# Fitting a helical minibinder to an ankyrin repeat protein

A tyrosine stood out on the target, an ankyrin repeat protein from Phytophthora parasitica, offering both a ring to pack against and a hydroxyl for hydrogen bonding. A 92-residue minibinder lay across it. All structures and binding effects described here came from computation, and none was measured.

Target sequence: MGEAAEIGHPKVVQWLFTNRNEGCTPSAISYAAGFNHFEVVLFLHSQCHTDCMEEAALLTEENDYPEMRTWILEHYPALRDIVMEY

Starting binder: HHHHRRGLTEEQLQRFFDFASEQFYLALGLLKKYKKEGASKEDIRDVEKAIEQTIENMKKLAKIAKRRGYPKAEKYFEKRAKKSEKLFKAAQ

Folding the sequences together gives this model.
Amino acid sequence: MGEAAEIGHPKVVQWLFTNRNEGCTPSAISYAAGFNHFEVVLFLHSQCHTDCMEEAALLTEENDYPEMRTWILEHYPALRDIVMEY
Amino acid sequence: HHHHRRGLTEEQLQRFFDFASEQFYLALGLLKKYKKEGASKEDIRDVEKAIEQTIENMKKLAKIAKRRGYPKAEKYFEKRAKKSEKLFKAAQ
């Protein structure tokens, strides 16, 4: 059971993101961020460029992930004017 | 319009839900493959936990839809999450 057998629950989640058919999409990184999959966010951020992080920032607020939300706003500072007004 | 810009739209929630559904079916497929191949109980349980996470995310999206006043999306997400639970139970 090679690498699959050595993957724990967090690594299974990470595997699912790397084994999807559509590759790196705005939906993938936004979903990972919005549901607090931090290592997946770091990986996808390094692999692809996206400007679709507004919904991720909003989802991290809805789900109460302030550290992830802070990371998003630090790396996408243009969002501060859009999402931080309220 | 200003207060709607702060919160997630129904379309944005639908996109997140579509992704959760994709993740669920990928993980369910992996579970079925592992059981067919005789994978260890530990490996099977790790995949089951990943499936449980995708279903929990669907339920969180339904709760957000309720808070934001999107009753059609809320009911759709809840129905799909329950279907996902049934599919998961059947695959276990």

The binder's first helix met target Leu16, Arg20, Tyr31 and Glu55, while its second ran past target His9, His37, Phe35 and Glu62. Each mutant was made from, and compared with, the best design so far, called the template. All edits were to the binder.

## The helices near target His9 and Leu16

Changing alanine 50 to glycine was predicted to weaken binding. The alanine had brushed target His9, Val12, Val13 and Leu16, whereas glycine only grazed Gly8 and His9. Losing the methyl probably loosened the packing and made the second helix more flexible.

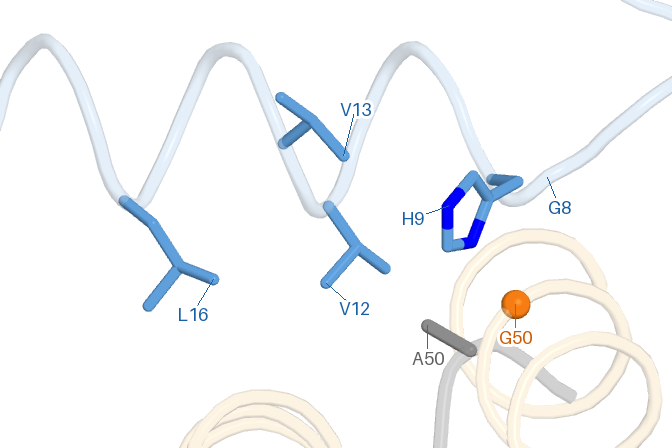
Alanine 50 to glycine near target His9, Val12, Val13 and Leu16, with the old side chain gray, the new one orange and target residues blue. In every panel, a dashed line is a polar contact in that particular model; the text counts only contacts that most of the models share.

Together, glutamine 23 to leucine and glutamine 53 to glutamate were expected to enhance affinity. Leu23, in the first helix, kept the glutamine's contact with target Leu16 and added Phe17 and Tyr31, a greasy patch suited to a nonpolar side chain. In the second helix, Glu53 hydrogen-bonded to target His37, where glutamine had merely rested. Either edit could have helped, and both entered the template.

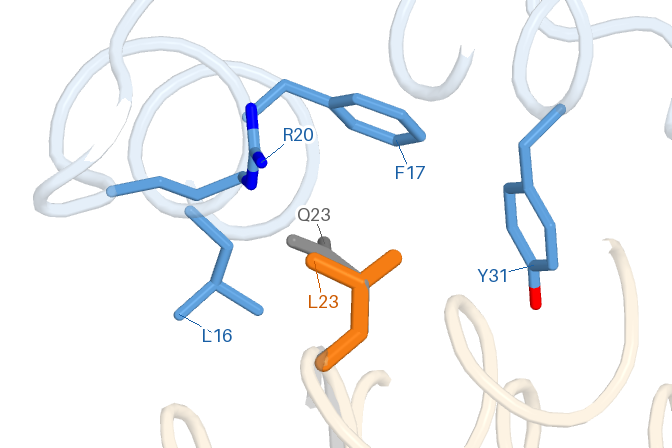
Glutamine 23 to leucine beside target Leu16, Phe17, Arg20 and Tyr31.

## The second helix and the leading loop

Leucine 61 to valine, paired with arginine 68 to methionine, was predicted to destabilize the complex. The shorter Val61 scarcely reached target Phe35, against which leucine had packed. Met68 lay against target Glu62 but could not replace the arginine's salt bridge. Either loss might have been responsible.

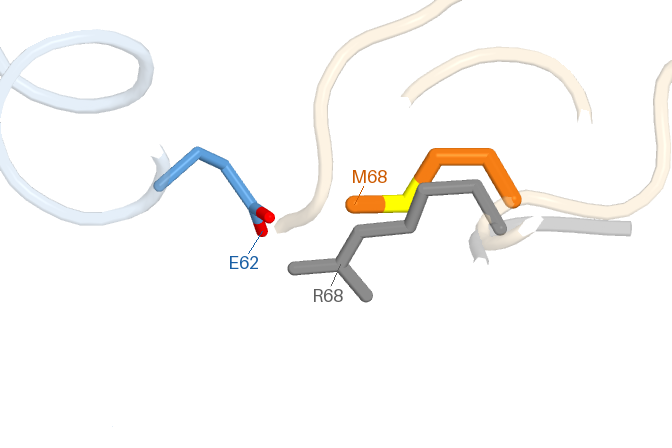
Arginine 68 to methionine next to target Glu62.

With lysine 49 changed to serine, predicted affinity stayed about level. Both side chains touched target His9, suggesting that this contact needed neither length nor charge. The template kept its lysine.

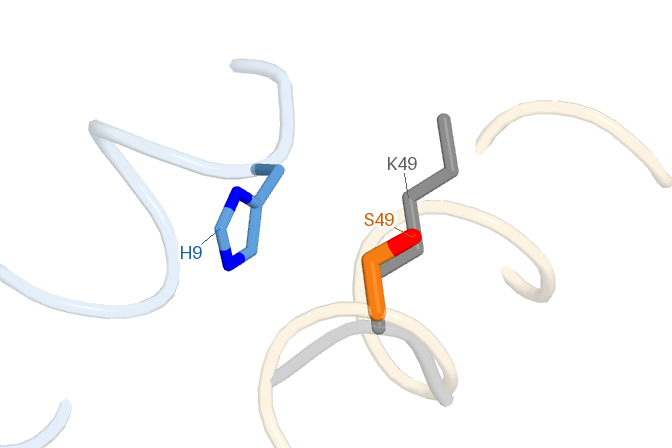
Lysine 49 to serine beside target His9.

The single edit of leucine 61 to phenylalanine was expected to reduce affinity. The ring extended beyond target Phe35 to Tyr31 and Leu59, but binder Leu8 lost target Glu55, and binder Lys60 lost its hydrogen bond to target Tyr65. The extra bulk may have shifted neighboring residues.

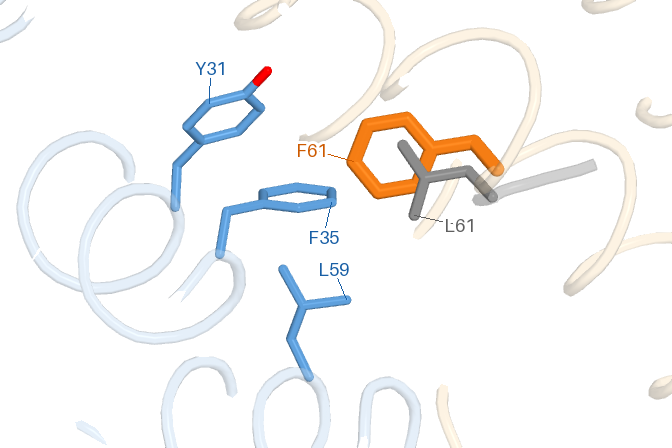
Leucine 61 to phenylalanine among target Tyr31, Phe35 and Leu59.

A mutant combining leucine 8 to valine with tyrosine 34 to methionine was predicted to weaken binding. In the loop before the first helix, Leu8 had covered target Glu55, Leu58 and Leu59, while valine met only Leu58 and Glu62. Position 34 made no lasting target contact in either form. Reduced nonpolar coverage was a plausible cause, though the edits were not separated.

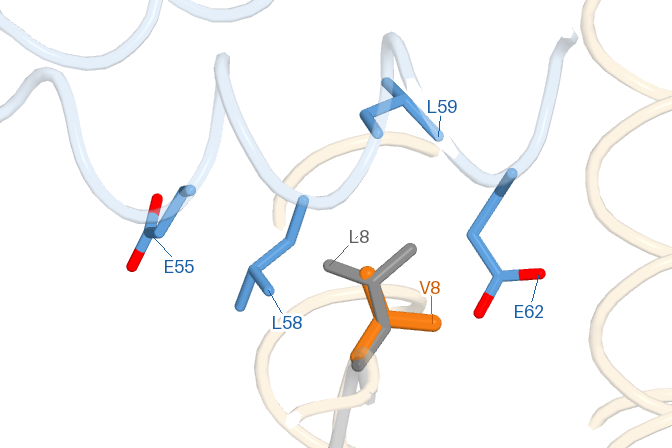
Leucine 8 to valine near target Glu55, Leu58, Leu59 and Glu62.

## Around target Arg20, Tyr31 and His37

Replacing glutamate 22 with valine was predicted to destabilize the complex severely. This first-helix glutamate had packed against target Arg20 and formed a salt bridge with it, despite the like charge of the target's own Glu22 nearby. Valine, short and uncharged, made no steady contact, so the ion pair appeared important.

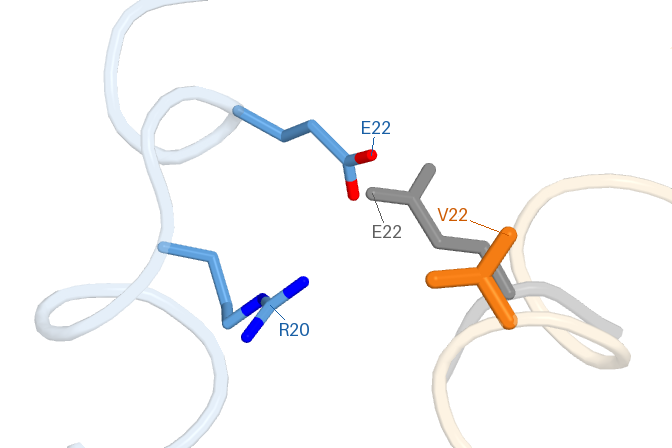
Glutamate 22 to valine near target Arg20 and Glu22.

Phenylalanine 19 to isoleucine, together with leucine 61 to lysine, was expected to reduce affinity sharply. Phe19 had nestled among target Phe17, Arg20, Ser27, Ala28 and Tyr31, and Leu61 had rested on Phe35. No reliable arrangement emerged for the mutant, leaving its contacts unknown. Removing a flat ring or putting charge at a nonpolar contact could each have been costly.

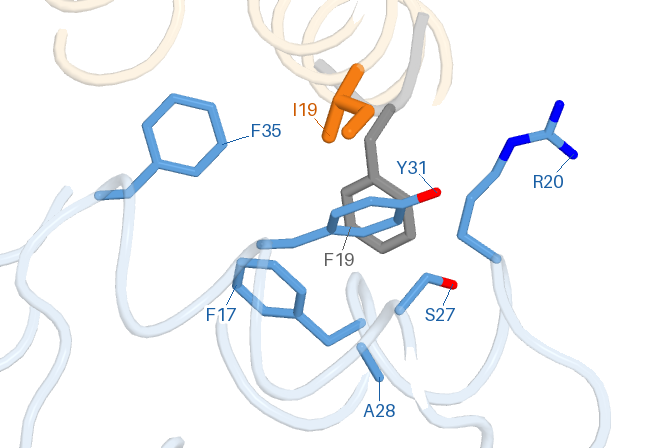
Phenylalanine 19 to isoleucine among target Phe17, Arg20, Ser27, Ala28 and Tyr31.

Arginine 5 to lysine and glutamate 53 to glutamine were jointly predicted to weaken binding. Lys5, in the leading loop, just grazed target Tyr86, where arginine had made no regular contact. Gln53 still touched target His37 but lost the hydrogen bond. That fitted a preference for a carboxylate, a stronger acceptor than an amide, although position 53 was never changed alone.

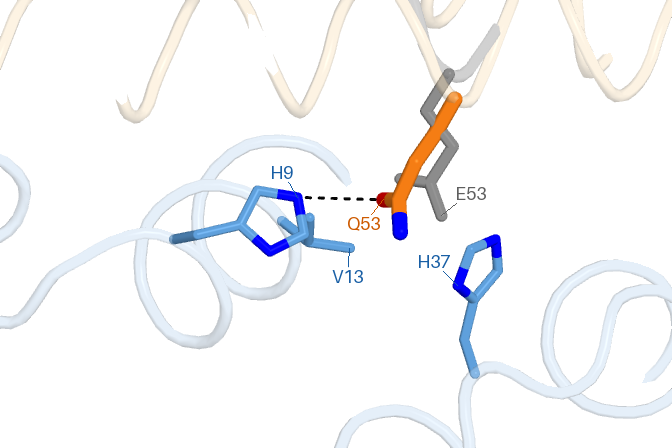
Glutamate 53 to glutamine near target His9, Val13 and His37.

For alanine 20 to glutamine, the prediction was a greatly destabilized complex. The alanine had sat directly against target Tyr31, and the mutant could not be placed with confidence. There was probably too little room beside the ring for a long, polar side chain.

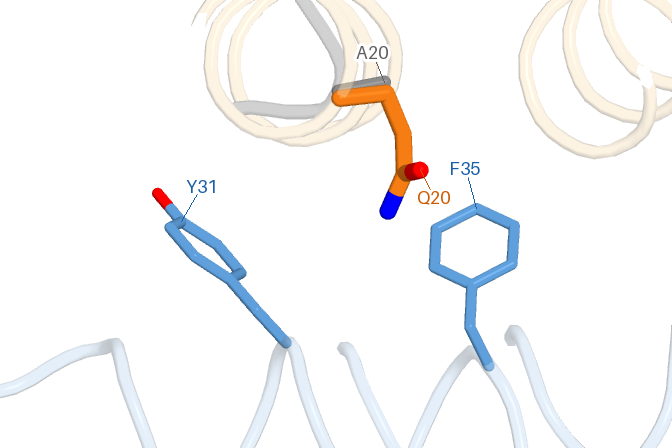
Alanine 20 to glutamine beside target Tyr31 and Phe35.

## Along the first helix

Glutamate 37 to methionine left predicted binding essentially unchanged. Neither residue engaged the target consistently, which probably explained the indifference, and the edit was not kept.

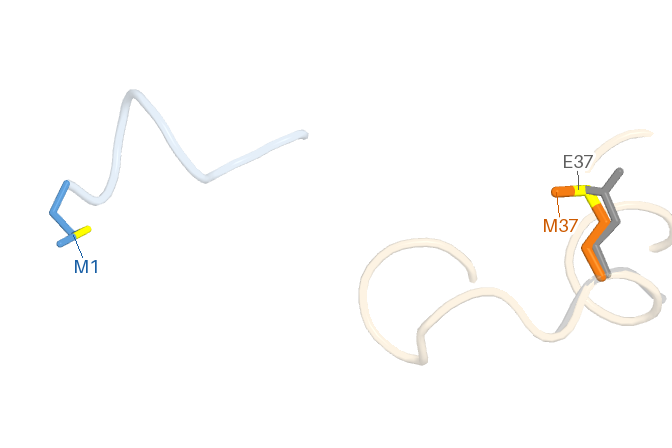
Glutamate 37 to methionine, shown with target Met1.

Making arginine 15 to tyrosine alongside phenylalanine 19 to tryptophan was expected to reduce affinity greatly. The modelled complex became too uncertain to assign contacts. Tyrosine lacked the charge behind Arg15's salt bridge to target Glu55, and tryptophan may have overfilled the hollow between target Phe17 and Tyr31. Their separate effects remained unknown.

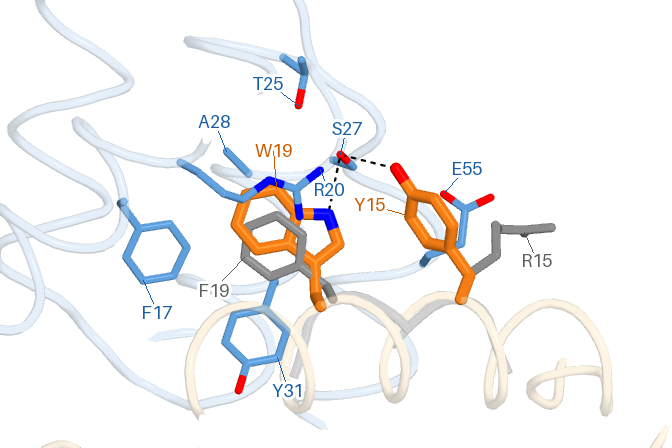
Arginine 15 to tyrosine and phenylalanine 19 to tryptophan near target Phe17, Arg20, Tyr31 and Glu55.

The pairing of glutamate 22 to arginine with alanine 27 to glycine was predicted to destabilize the complex. Binder Arg22 formed a salt bridge with target Glu22 in place of the one to Arg20, and binder Phe19 also lost touch with Arg20. Gly27 only skimmed target Leu16, where alanine had packed. The new ion pair apparently did not offset these losses.

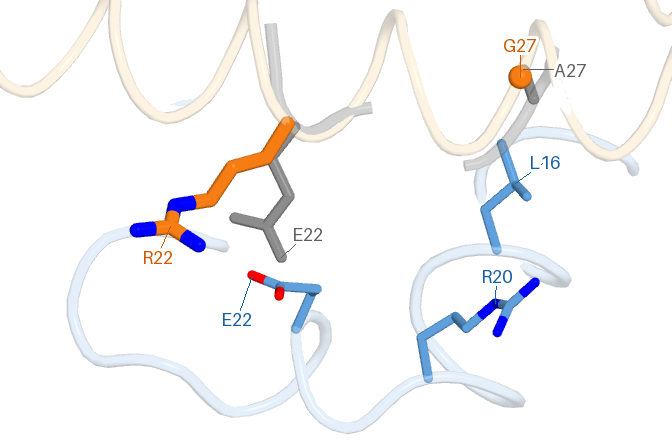
Glutamate 22 to arginine and alanine 27 to glycine near target Leu16, Arg20 and Glu22.

Phenylalanine 16 to tyrosine, combined with leucine 61 to glycine, was predicted to weaken binding substantially. Tyr16 kept target Tyr31 and Leu59 but traded Ser30 and Glu55 for Gly34 and Phe35. Gly61 lost contact with the target, and binder Ala20 slid from Tyr31 to Phe35. The added hydroxyl, the missing leucine or both seemed to have displaced the first helix.

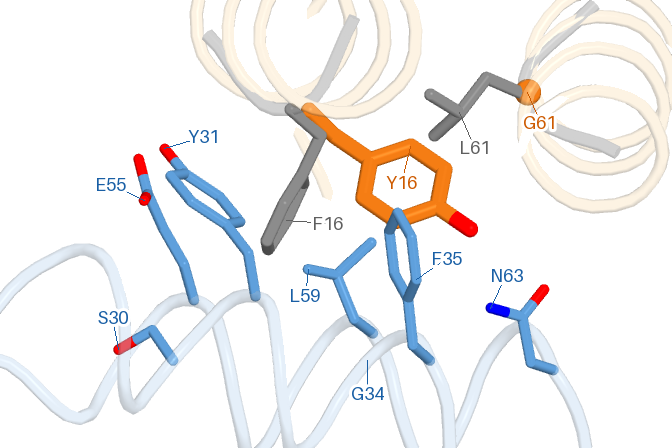
Phenylalanine 16 to tyrosine and leucine 61 to glycine near target Ser30, Tyr31, Phe35, Glu55 and Leu59.

On its own, phenylalanine 16 to leucine was expected to enhance affinity. Leucine retained target Ser30, Tyr31 and Leu59 but not Glu55, and binder Lys60 lost its hydrogen bond to target Tyr65. Contacts alone did not explain the gain, though a smaller nonpolar side chain may have fitted more comfortably. This mutant became the template.

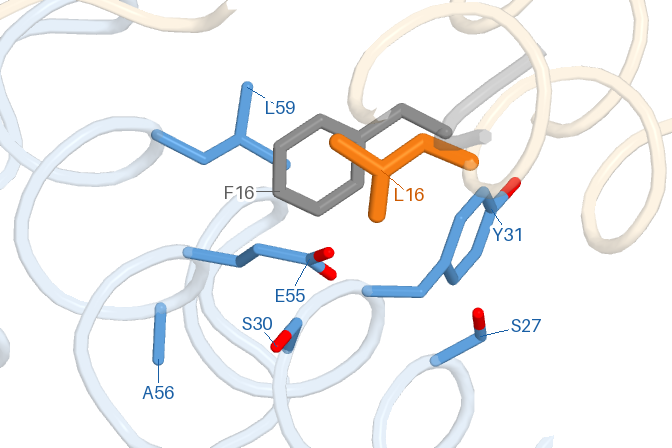
Phenylalanine 16 to leucine among target Ser30, Tyr31, Glu55 and Leu59.

Changing alanine 27 to leucine was predicted to destabilize the complex markedly. Leucine gave up the packing on target Leu16 and only brushed Val12, while binder Leu23 lost target Phe17 and binder Lys49 lost target His9. Taken with the glycine mutant, this suggested a space sized for a methyl group.

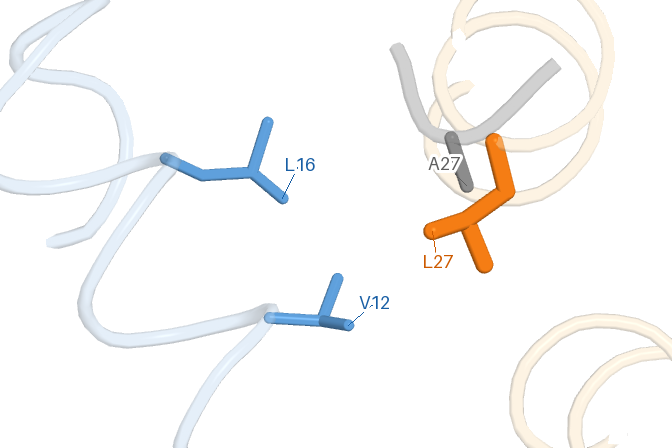
Alanine 27 to leucine near target Val12 and Leu16.

## The edge by target Phe35 and Asn63

Lysine 60 to asparagine had no appreciable effect on predicted affinity. Asn60, in the second helix, preserved the contact with target Phe35 and added a hydrogen bond to target Asn63. Such a bond may gain little over bonding to water. The template stayed as it was.

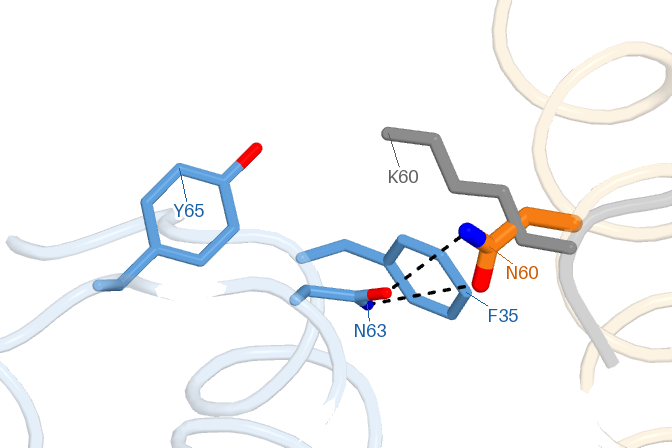
Lysine 60 to asparagine near target Phe35, Asn63 and Tyr65.

When phenylalanine 17 to valine accompanied lysine 60 to asparagine, the mutant was predicted to strengthen binding. Asn60 again met target Phe35 and Asn63, while binder position 17, in the first helix, had no persistent target contact before or after. Since Asn60 alone had been neutral, the gain pointed to Val17 or to the combination, for reasons the contacts did not reveal. Both edits were kept.

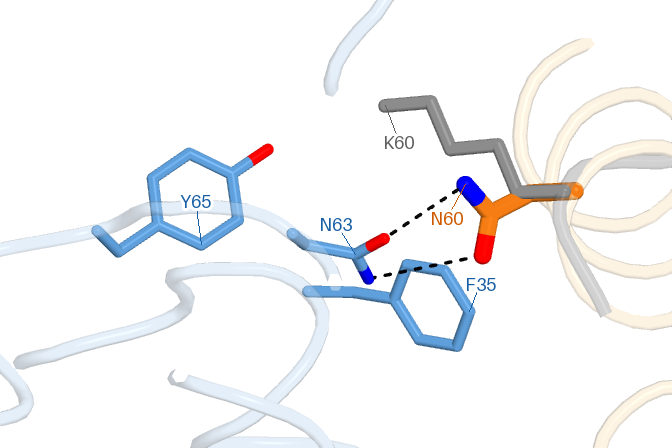
Lysine 60 to asparagine in the double mutant, with target Phe35, Asn63 and Tyr65.

## What the target asked of a binder

That mutant was the best overall, carrying Leu16, Val17, Leu23, Glu53 and Asn60. Its interface was modelled with confidence, and it was expected to bind far more strongly than the starting design.

Final binder: HHHHRRGLTEEQLQRLVDFASELFYLALGLLKKYKKEGASKEDIRDVEKAIEETIENMKNLAKIAKRRGYPKAEKYFEKRAKKSEKLFKAAQ

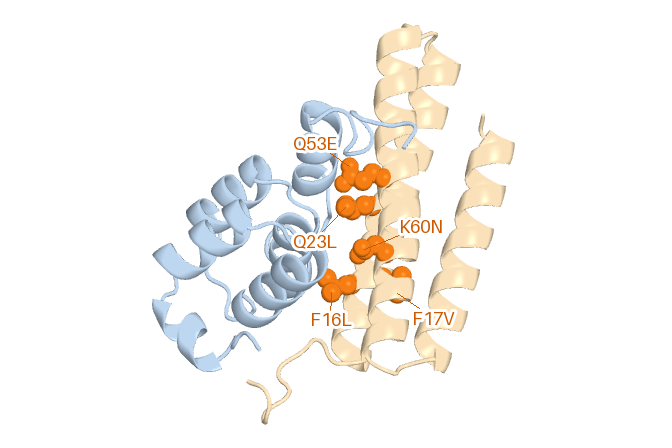
The final complex, with the target pale blue, the binder pale orange and side chains that differ from the start as orange spheres.

The predictions favored a closely fitted nonpolar core around target Tyr31 and Phe35: leucine at binder positions 16 and 61, phenylalanine at 19 and leucine at 23, with Leu8 covering target Leu58 and Leu59. Alanine suited the close approaches at binder positions 20, 27 and 50. The evidence for positions 8, 19 and 23 came only from paired edits.

Around that core, they favored glutamate at binder position 22 for target Arg20 and, less certainly, glutamate at 53 for target His37 and arginine at 15 for target Glu55. Binder Asn57 hydrogen-bonded to target Tyr31 in both the starting and final designs but was never varied. Positions 37, 49 and 60 tolerated the substitutions tried.

The predictions argued against enlarging Ala20 or Ala27, trimming helical contacts to glycine, placing an aromatic ring at position 61 and giving up the salt bridge to target Arg20.